# Nanobody designs against a HicB-like antitoxin

The target was a HicB-like antitoxin of toxin-antitoxin system domain-containing protein from the Microgenomates group, possibly a single domain of it.

Target sequence: MNHDIIRPMKQNIANYTVVINKEKRTGTKKTCYTAFVPTLGIATDADTLEEVQKEIQSLIQFHLECLVSEGEKIQIEDNNVLVARSQVSLPHNAQIATN

Starting nanobody (VHH), numbered sequentially along the chain: QVQLQESGGGLVAAGGSLRLSCAASGNTSRIYIMGWYRQAPGKERELVASITYGGTTRYADSVKGRFTISRDNAKNTVYLAMASLKPEDTAVYYCAAARPRRAGGRYYLPEFYDYWGQGTQVTVSS

The two are predicted to dock like this:
Amino acid sequence: MNHDIIRPMKQNIANYTVVINKEKRTGTKKTCYTAFVPTLGIATDADTLEEVQKEIQSLIQFHLECLVSEGEKIQIEDNNVLVARSQVSLPHNAQIATN
Amino acid sequence: QVQLQESGGGLVAAGGSLRLSCAASGNTSRIYIMGWYRQAPGKERELVASITYGGTTRYADSVKGRFTISRDNAKNTVYLAMASLKPEDTAVYYCAAARPRRAGGRYYLPEFYDYWGQGTQVTVSS
Repeated sequence: MNHDIIRPMKQNIANYTVVINKEKRTGTKKTCYTAFVPTLGIATDADTLEEVQKEIQSLIQFHLECLVSEGEKIQIEDNNVLVARSQVSLPHNAQIATN
Repeated sequence: QVQLQESGGGLVAAGGSLRLSCAASGNTSRIYIMGWYRQAPGKERELVASITYGGTTRYADSVKGRFTISRDNAKNTVYLAMASLKPEDTAVYYCAAARPRRAGGRYYLPEFYDYWGQGTQVTVSS
């Protein structure tokens, strides 16, 4: 049934949600940016925001090309993907990690 | 399944240059990132330089401006051009490679690399 969800695509363009996190490298105070693509389950990192934005696009392209060459189905992110934030009260005496 | 072979190590005087090569063989179609790590006696293995399939590079602060990483995707080979060498660059240099990782991957950390070469010695004399 749902095997036909991935069609049709106009102009052969796909969009994916990318989650970018600014953090400190493990073991140093040097800034690092991670980028994660939930729909594809792939991630990379770079030392600047501009670099990670370019690199995650390159990684997505590489990953899709590998899947095609292997005859695998490509998961497309459609308009049903929603991103939300939730607000909660912290428990009493919560200890807060910093990064 | 993927094998990495380093070459180009050796003994060189301080201020000199070396060029390391690392050829990947086997099932190389999913190699996303390649890089060089080094380990001196009594020290932890550290990232020297890395390069993604798309050409994005990263360098340790200690080698910036002296070392250049490059990659030939058609030959599945990565190179490290090392200039202005110092005695503190003396170490075993390891080639490393990885496939794309699911969430949590940090390619400045060695545990996120899937394949490793056997290492090549670089010795810089004063």

All structures, and the effect of each replacement on binding, were computed predictions rather than measurements.

## P100→M

Under P100→M, predicted binding to the target was worse. In the starting design, the first parent, this CDR3 proline lay against L59 and F62 on a target helix. Methionine is also hydrophobic, but the design could not be placed reliably on the target. The compact proline ring may have fitted the patch better or helped shape the loop.

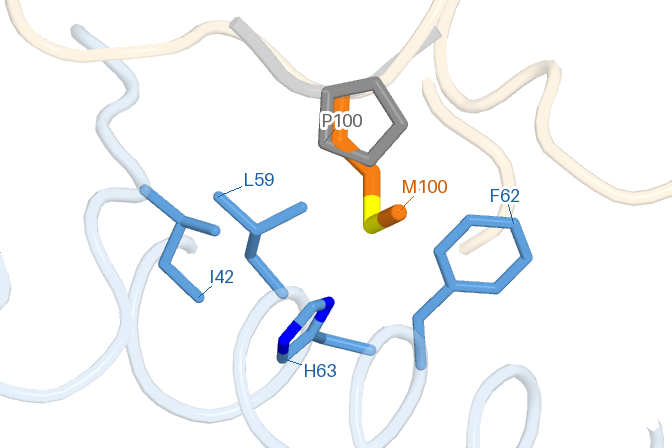
P100→M near target I42, L59, F62 and H63, with the old side chain gray, the new one orange and target residues blue. In every panel, a dashed line is a polar contact in that particular model; the discussion ignores those that don't recur across predictions.

## T56→K

T56→K rendered the binder neither more nor less potent in the prediction, and the parent was kept. The CDR2 threonine had hydrogen-bonded to target E55, whereas lysine only rested against it, forming no salt bridge. Elsewhere, binder K64 was no longer close to the similarly charged target K30. Either the changes offset each other or the hydrogen bond mattered little.

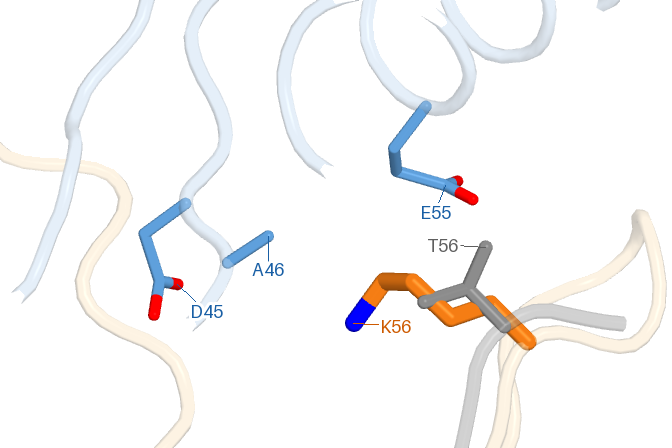
T56→K beside target D45, A46 and E55.

## S29→I

For the S29→I design, expected binding was much weaker than the parent's, and no dependable binding position emerged. The CDR1 serine had only grazed target F62, C66 and E70, so lost contacts hardly explained the drop. A bulkier, branched side chain may have crowded the interface edge or disturbed the loop.

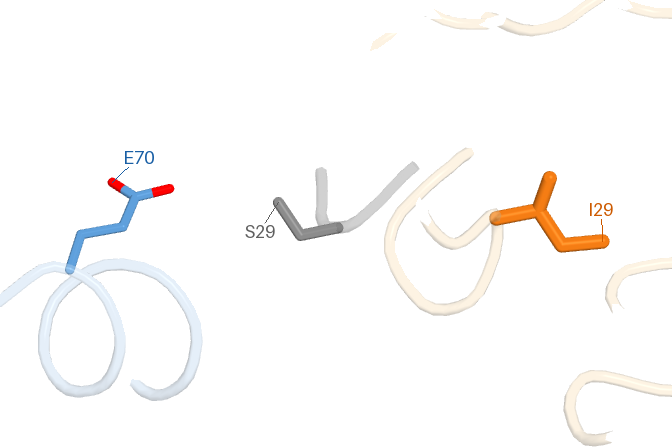
S29→I, laid onto the parent's pose, with target E70.

## Y32→L/G54→L

Predicted binding strength for Y32→L/G54→L seemed far lower than for the parent, and the design's placement was uncertain. Y32 in CDR1 had hydrogen-bonded to target T44 and E55 while lying against both, as well as L59 and F62. Leucine lacks both its ring and its hydroxyl. G54 in CDR2 had just brushed target S58, and may have had little room for a side chain. Either replacement could have been responsible.

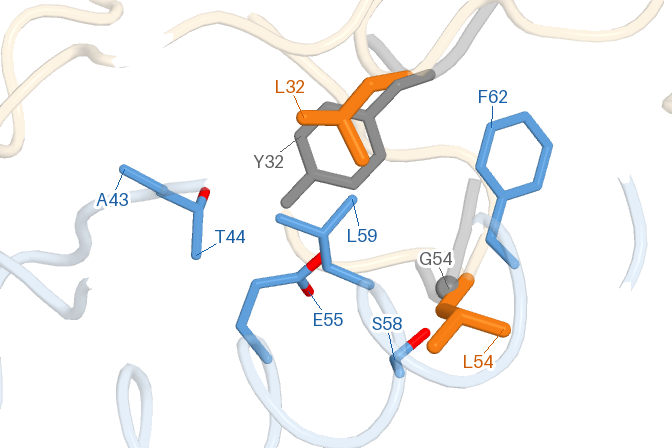
Y32→L/G54→L, laid onto the parent's pose, with target A43, T44, E55, S58, L59 and F62.

## Y32→S

Introducing Y32→S brought a steep decline in predicted binding, with no reliable model of the complex. Serine keeps a hydroxyl, but is probably too short to reach target T44 and E55 or to cover L59 and F62. Made alone, this replacement showed that the prediction depended heavily on the tyrosine.

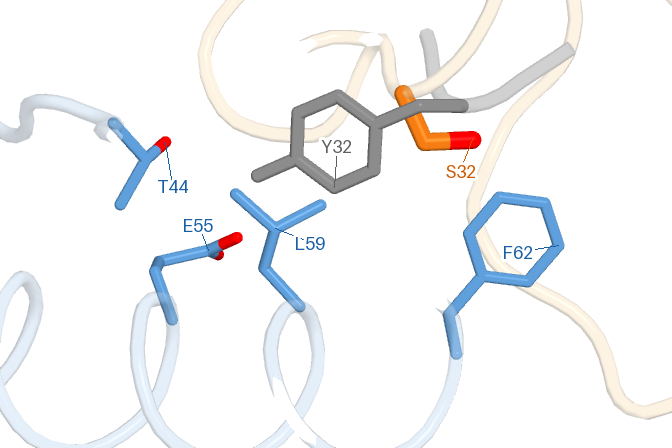
Y32→S with target T44, E55, L59 and F62.

## Y107→R

Under Y107→R, modelled binding was far worse and the binder's position became doubtful. This CDR3 tyrosine had leaned on target T44, with its backbone hydrogen-bonded to D45. Arginine could in principle have kept that bond and paired with the acid, so the result suggested that the ring mattered, either for covering the target strand or for supporting the loop.

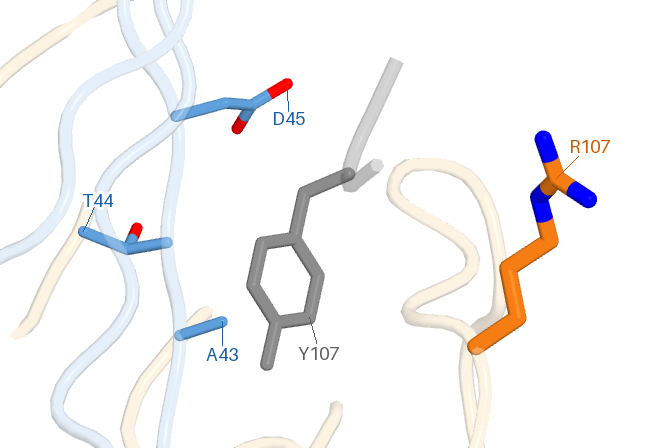
Y107→R, laid onto the parent's pose, with target A43, T44 and D45.

## Y108→R

Y108→R rendered the binder less potent in the prediction, without a trustworthy pose. The CDR3 tyrosine had rested against target R25 and C32 and hydrogen-bonded to the backbone of T26. Arginine removed the ring and would have brought a positive charge close to R25, either of which could account for the loss.

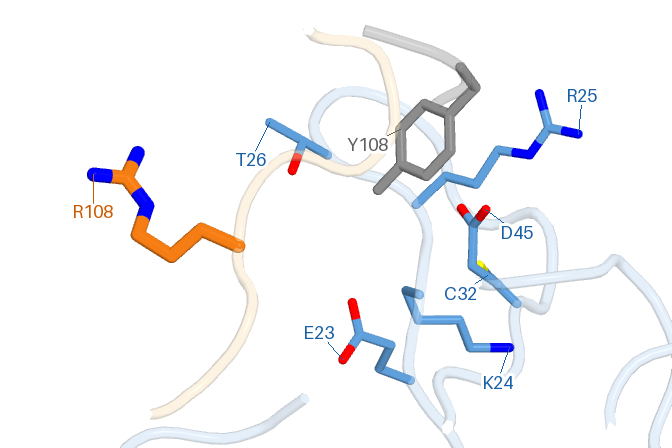
Y108→R, laid onto the parent's pose, with target E23, K24, R25, T26, C32 and D45.

## R102→S/R106→Y

For the R102→S/R106→Y design, expected binding was stronger than the parent's, and it became the new parent. Both positions lie in CDR3. R102 had lain against target G41, while serine made only glancing contact with G41, I42 and A43. R106 had formed a salt bridge with target E23 and touched T34, whereas tyrosine hydrogen-bonded to E23 and lay against both. Binder Y108 lost its contact with target C32.

A ring offering both surface contact and a hydrogen bond may have suited these strands better than a flexible, charged chain. Removing positive charge from an arginine-rich loop may also have helped. Neither replacement was tested alone, so the gain belonged to the pair.

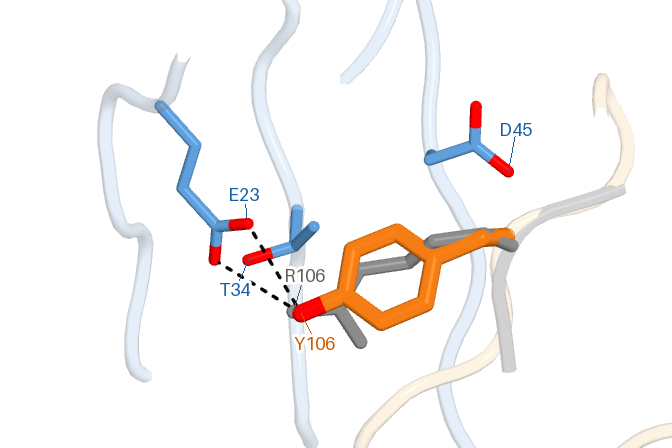
R106→Y with target E23, T34 and D45.

## I31→S/G54→M

Computed binding strength for I31→S/G54→M seemed far below the parent's, and no convincing complex was found. I31 in CDR1 had only skimmed target F62, and G54 had skimmed E55 and S58. Such light contacts did not explain the loss. Serine may have removed hydrophobic support from CDR1, or methionine may have crowded the target helix.

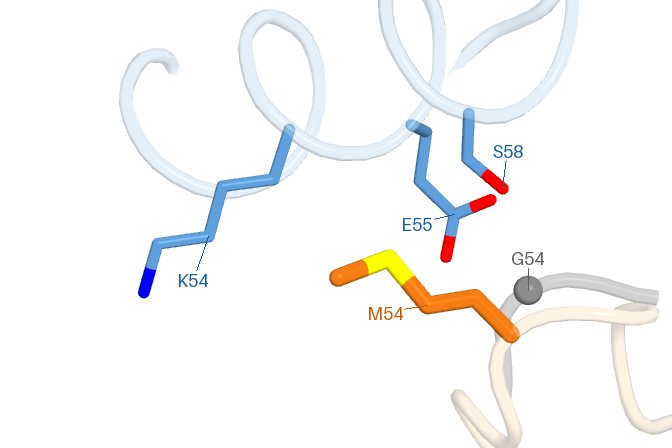
G54→M next to target K54, E55 and S58.

## G54→R/P100→L

Introducing G54→R/P100→L gave a large decline in predicted binding and left the pose unresolved. Leucine, like methionine earlier, did not appear to stand in for the proline against target L59 and F62. Arginine at 54 might have paired with target E55, but was also a large addition close to the helix. Every design that enlarged G54 fared badly, though each carried a second replacement, so a need for glycine remained unproven.

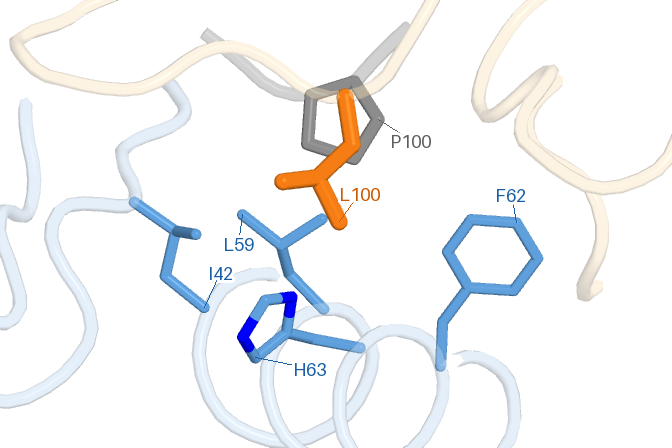
P100→L with target I42, L59, F62 and H63.

## T52→H/R58→Y

Under T52→H/R58→Y, predicted binding was worse. At CDR2 position 52, histidine still touched target E55 but exchanged the threonine's hydrogen bond to it for bonds to T44 and the backbone of D45. R58, also in CDR2, had formed salt bridges with target D45 and D47 despite sitting near the positive R25. Tyrosine simply rested against R25 and D47. The new contacts apparently did not make up for the lost pairing with the target's acids, although the two replacements could not be judged separately.

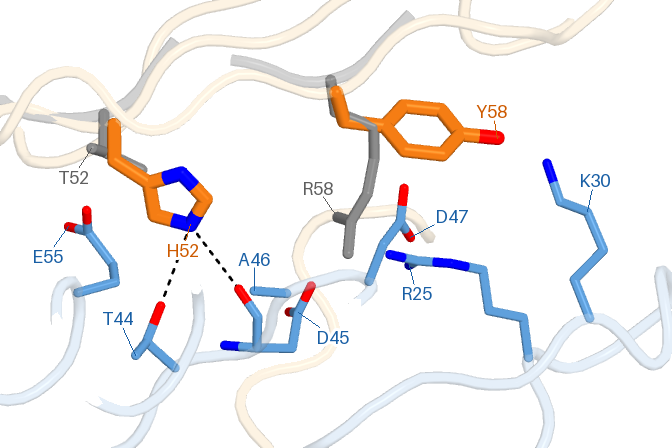
T52→H/R58→Y among target R25, K30, T44, D45, A46, D47 and E55.

## T52→D

T52→D rendered the binder much less potent in the prediction, and it could not be positioned with any certainty. Threonine had touched target E55 and hydrogen-bonded to it. Aspartate would have put one negative charge beside another while removing the hydrogen-bond donor. This fitted the idea that E55 favored a donor here, a bond that histidine had also failed to make.

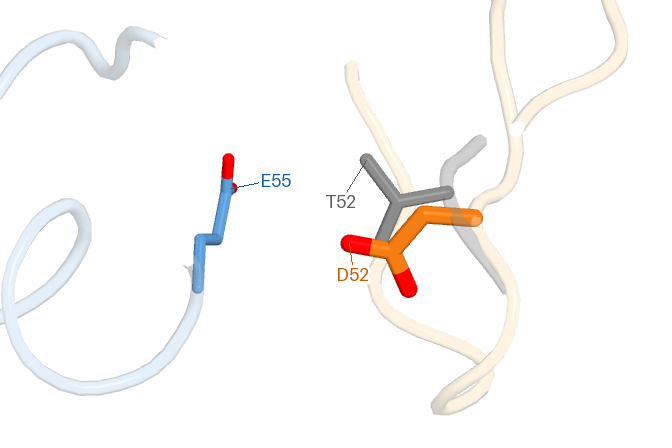
T52→D beside target E55.

## Y53→G

For the Y53→G design, expected binding was far weaker than the parent's. The CDR2 tyrosine had lain against target F62, while glycine kept no consistent contact with the target. Binder L109 gained a contact with target T26, which evidently did not compensate. The likely costs were less cover for F62 and a more flexible loop.

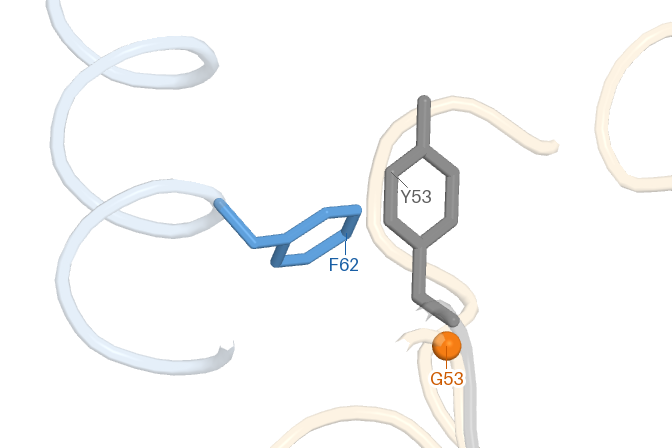
Y53→G with target F62.

## Y32→F/G105→Y

Modelled binding strength for Y32→F/G105→Y seemed much lower than for the parent, with no settled placement on the target. Phenylalanine kept the ring at 32 but lacked the hydroxyl for hydrogen bonding to target T44 and E55. G105 in CDR3 had sat lightly against target A43, T44 and D45, where a tyrosine may not have fitted. The result was consistent with a role for the Y32 hydroxyl but did not isolate it.

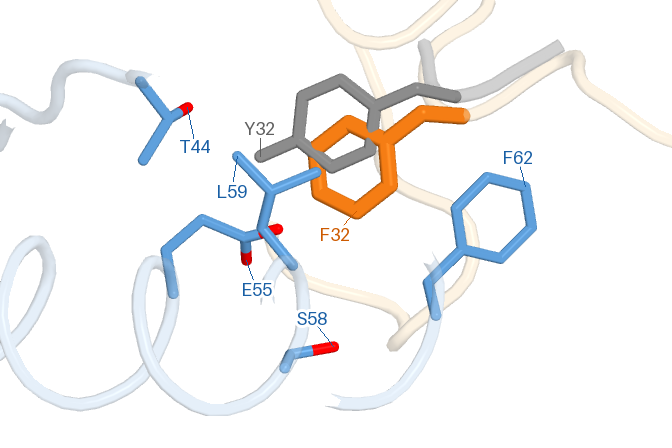
Y32→F with target T44, E55, S58, L59 and F62.

## R101→L

Introducing R101→L produced a large improvement in predicted binding, and this design became the parent. The CDR3 arginine had made a backbone-to-backbone hydrogen bond with target A43. Leucine kept it and added side-chain contact with A43 and T44. A compact nonpolar group probably covered this strand better than a long, charged one.

Binder Y32 adjusted too. It lost its hydrogen bond to T44 and its close packing with T44 and E55, but kept its hydrogen bond to E55 and gained one to that residue's backbone. Its link to T44 therefore appeared dispensable, at least with L101 present.

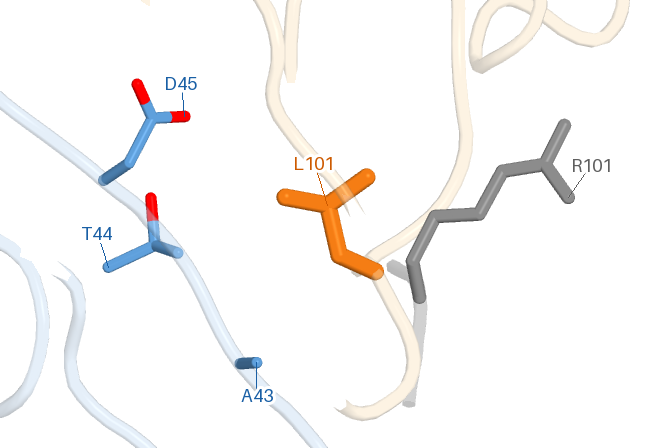
R101→L with target A43, T44 and D45.

## Y53→F/L109→F

Under Y53→F/L109→F, predicted binding was far worse. Phenylalanine at 53 still lay against target F62. In CDR3, L109 had grazed target T26, and its replacement made no lasting target contact. Binder Y106 lost its hydrogen bond and packing with target E23 and met R25 and C32 instead. Binder Y32 regained packing with target E55, and binder R58 was no longer near target R25.

The shift of Y106 may have been costly, but the contacts did not reveal which replacement caused it. Preserving the F62 contact was not enough to sustain this design.

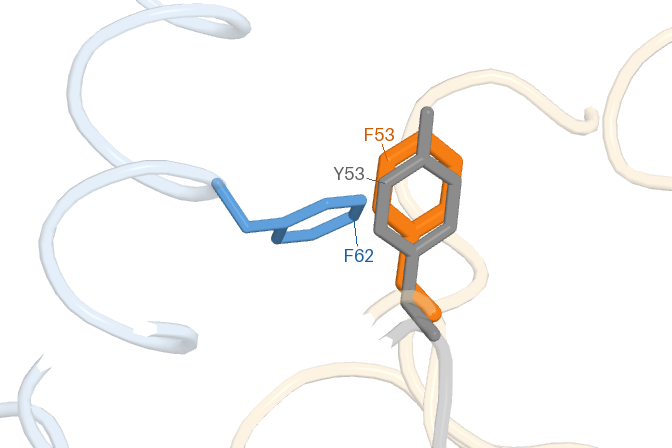
Y53→F beside target F62.

## Final design

The best design overall carried R101→L/R102→S/R106→Y, all in CDR3. It was predicted to bind far better than the starting nanobody, and its interface was modelled with confidence.

Final sequence: QVQLQESGGGLVAAGGSLRLSCAASGNTSRIYIMGWYRQAPGKERELVASITYGGTTRYADSVKGRFTISRDNAKNTVYLAMASLKPEDTAVYYCAAARPLSAGGYYYLPEFYDYWGQGTQVTVSS

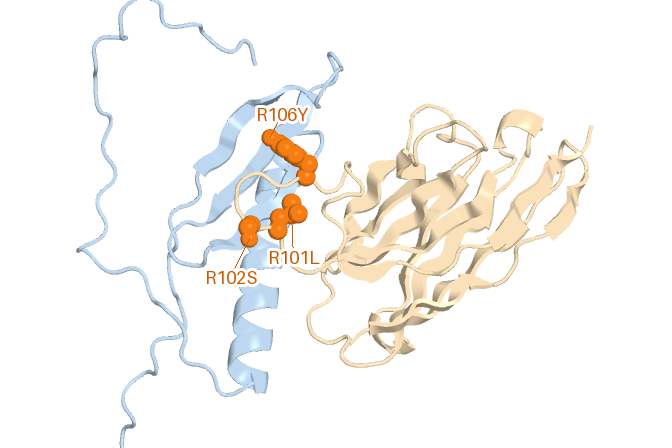
The whole final complex, with the target pale blue, the binder pale orange and side chains that differ from the start as orange spheres.

## What the predictions favor

Along the target's helix, the predictions favored tyrosine at binder position 32, covering L59 and F62 and hydrogen-bonding to E55. Proline at 100 and tyrosine at 53 completed the cover around F62. E55 suited a neutral donor such as threonine at 52, while 56 tolerated lysine. Binder R30 met target C66 and E70, but was never varied.

Along the target's strands, they favored uncharged CDR3 side chains: leucine at 101 against A43 and T44, serine at 102 together with tyrosine at 106 against E23 and T34, and tyrosines at 107 and 108 against T44 and R25 respectively. Backbone hydrogen bonds from 101 and 107 tied the loop to target A43 and D45. The best design also kept binder R58 paired with target D45 and D47, and the untested framework residue D61 paired with target K30.

The predictions argued against shrinking binder Y32 or Y53, replacing P100, putting an acid at 52 or placing arginine at 107 or 108. Light contact did not mean free space: isoleucine at 29 was strongly disfavored, as were designs that enlarged 54, 105 or 109, although those three were only tested alongside other replacements.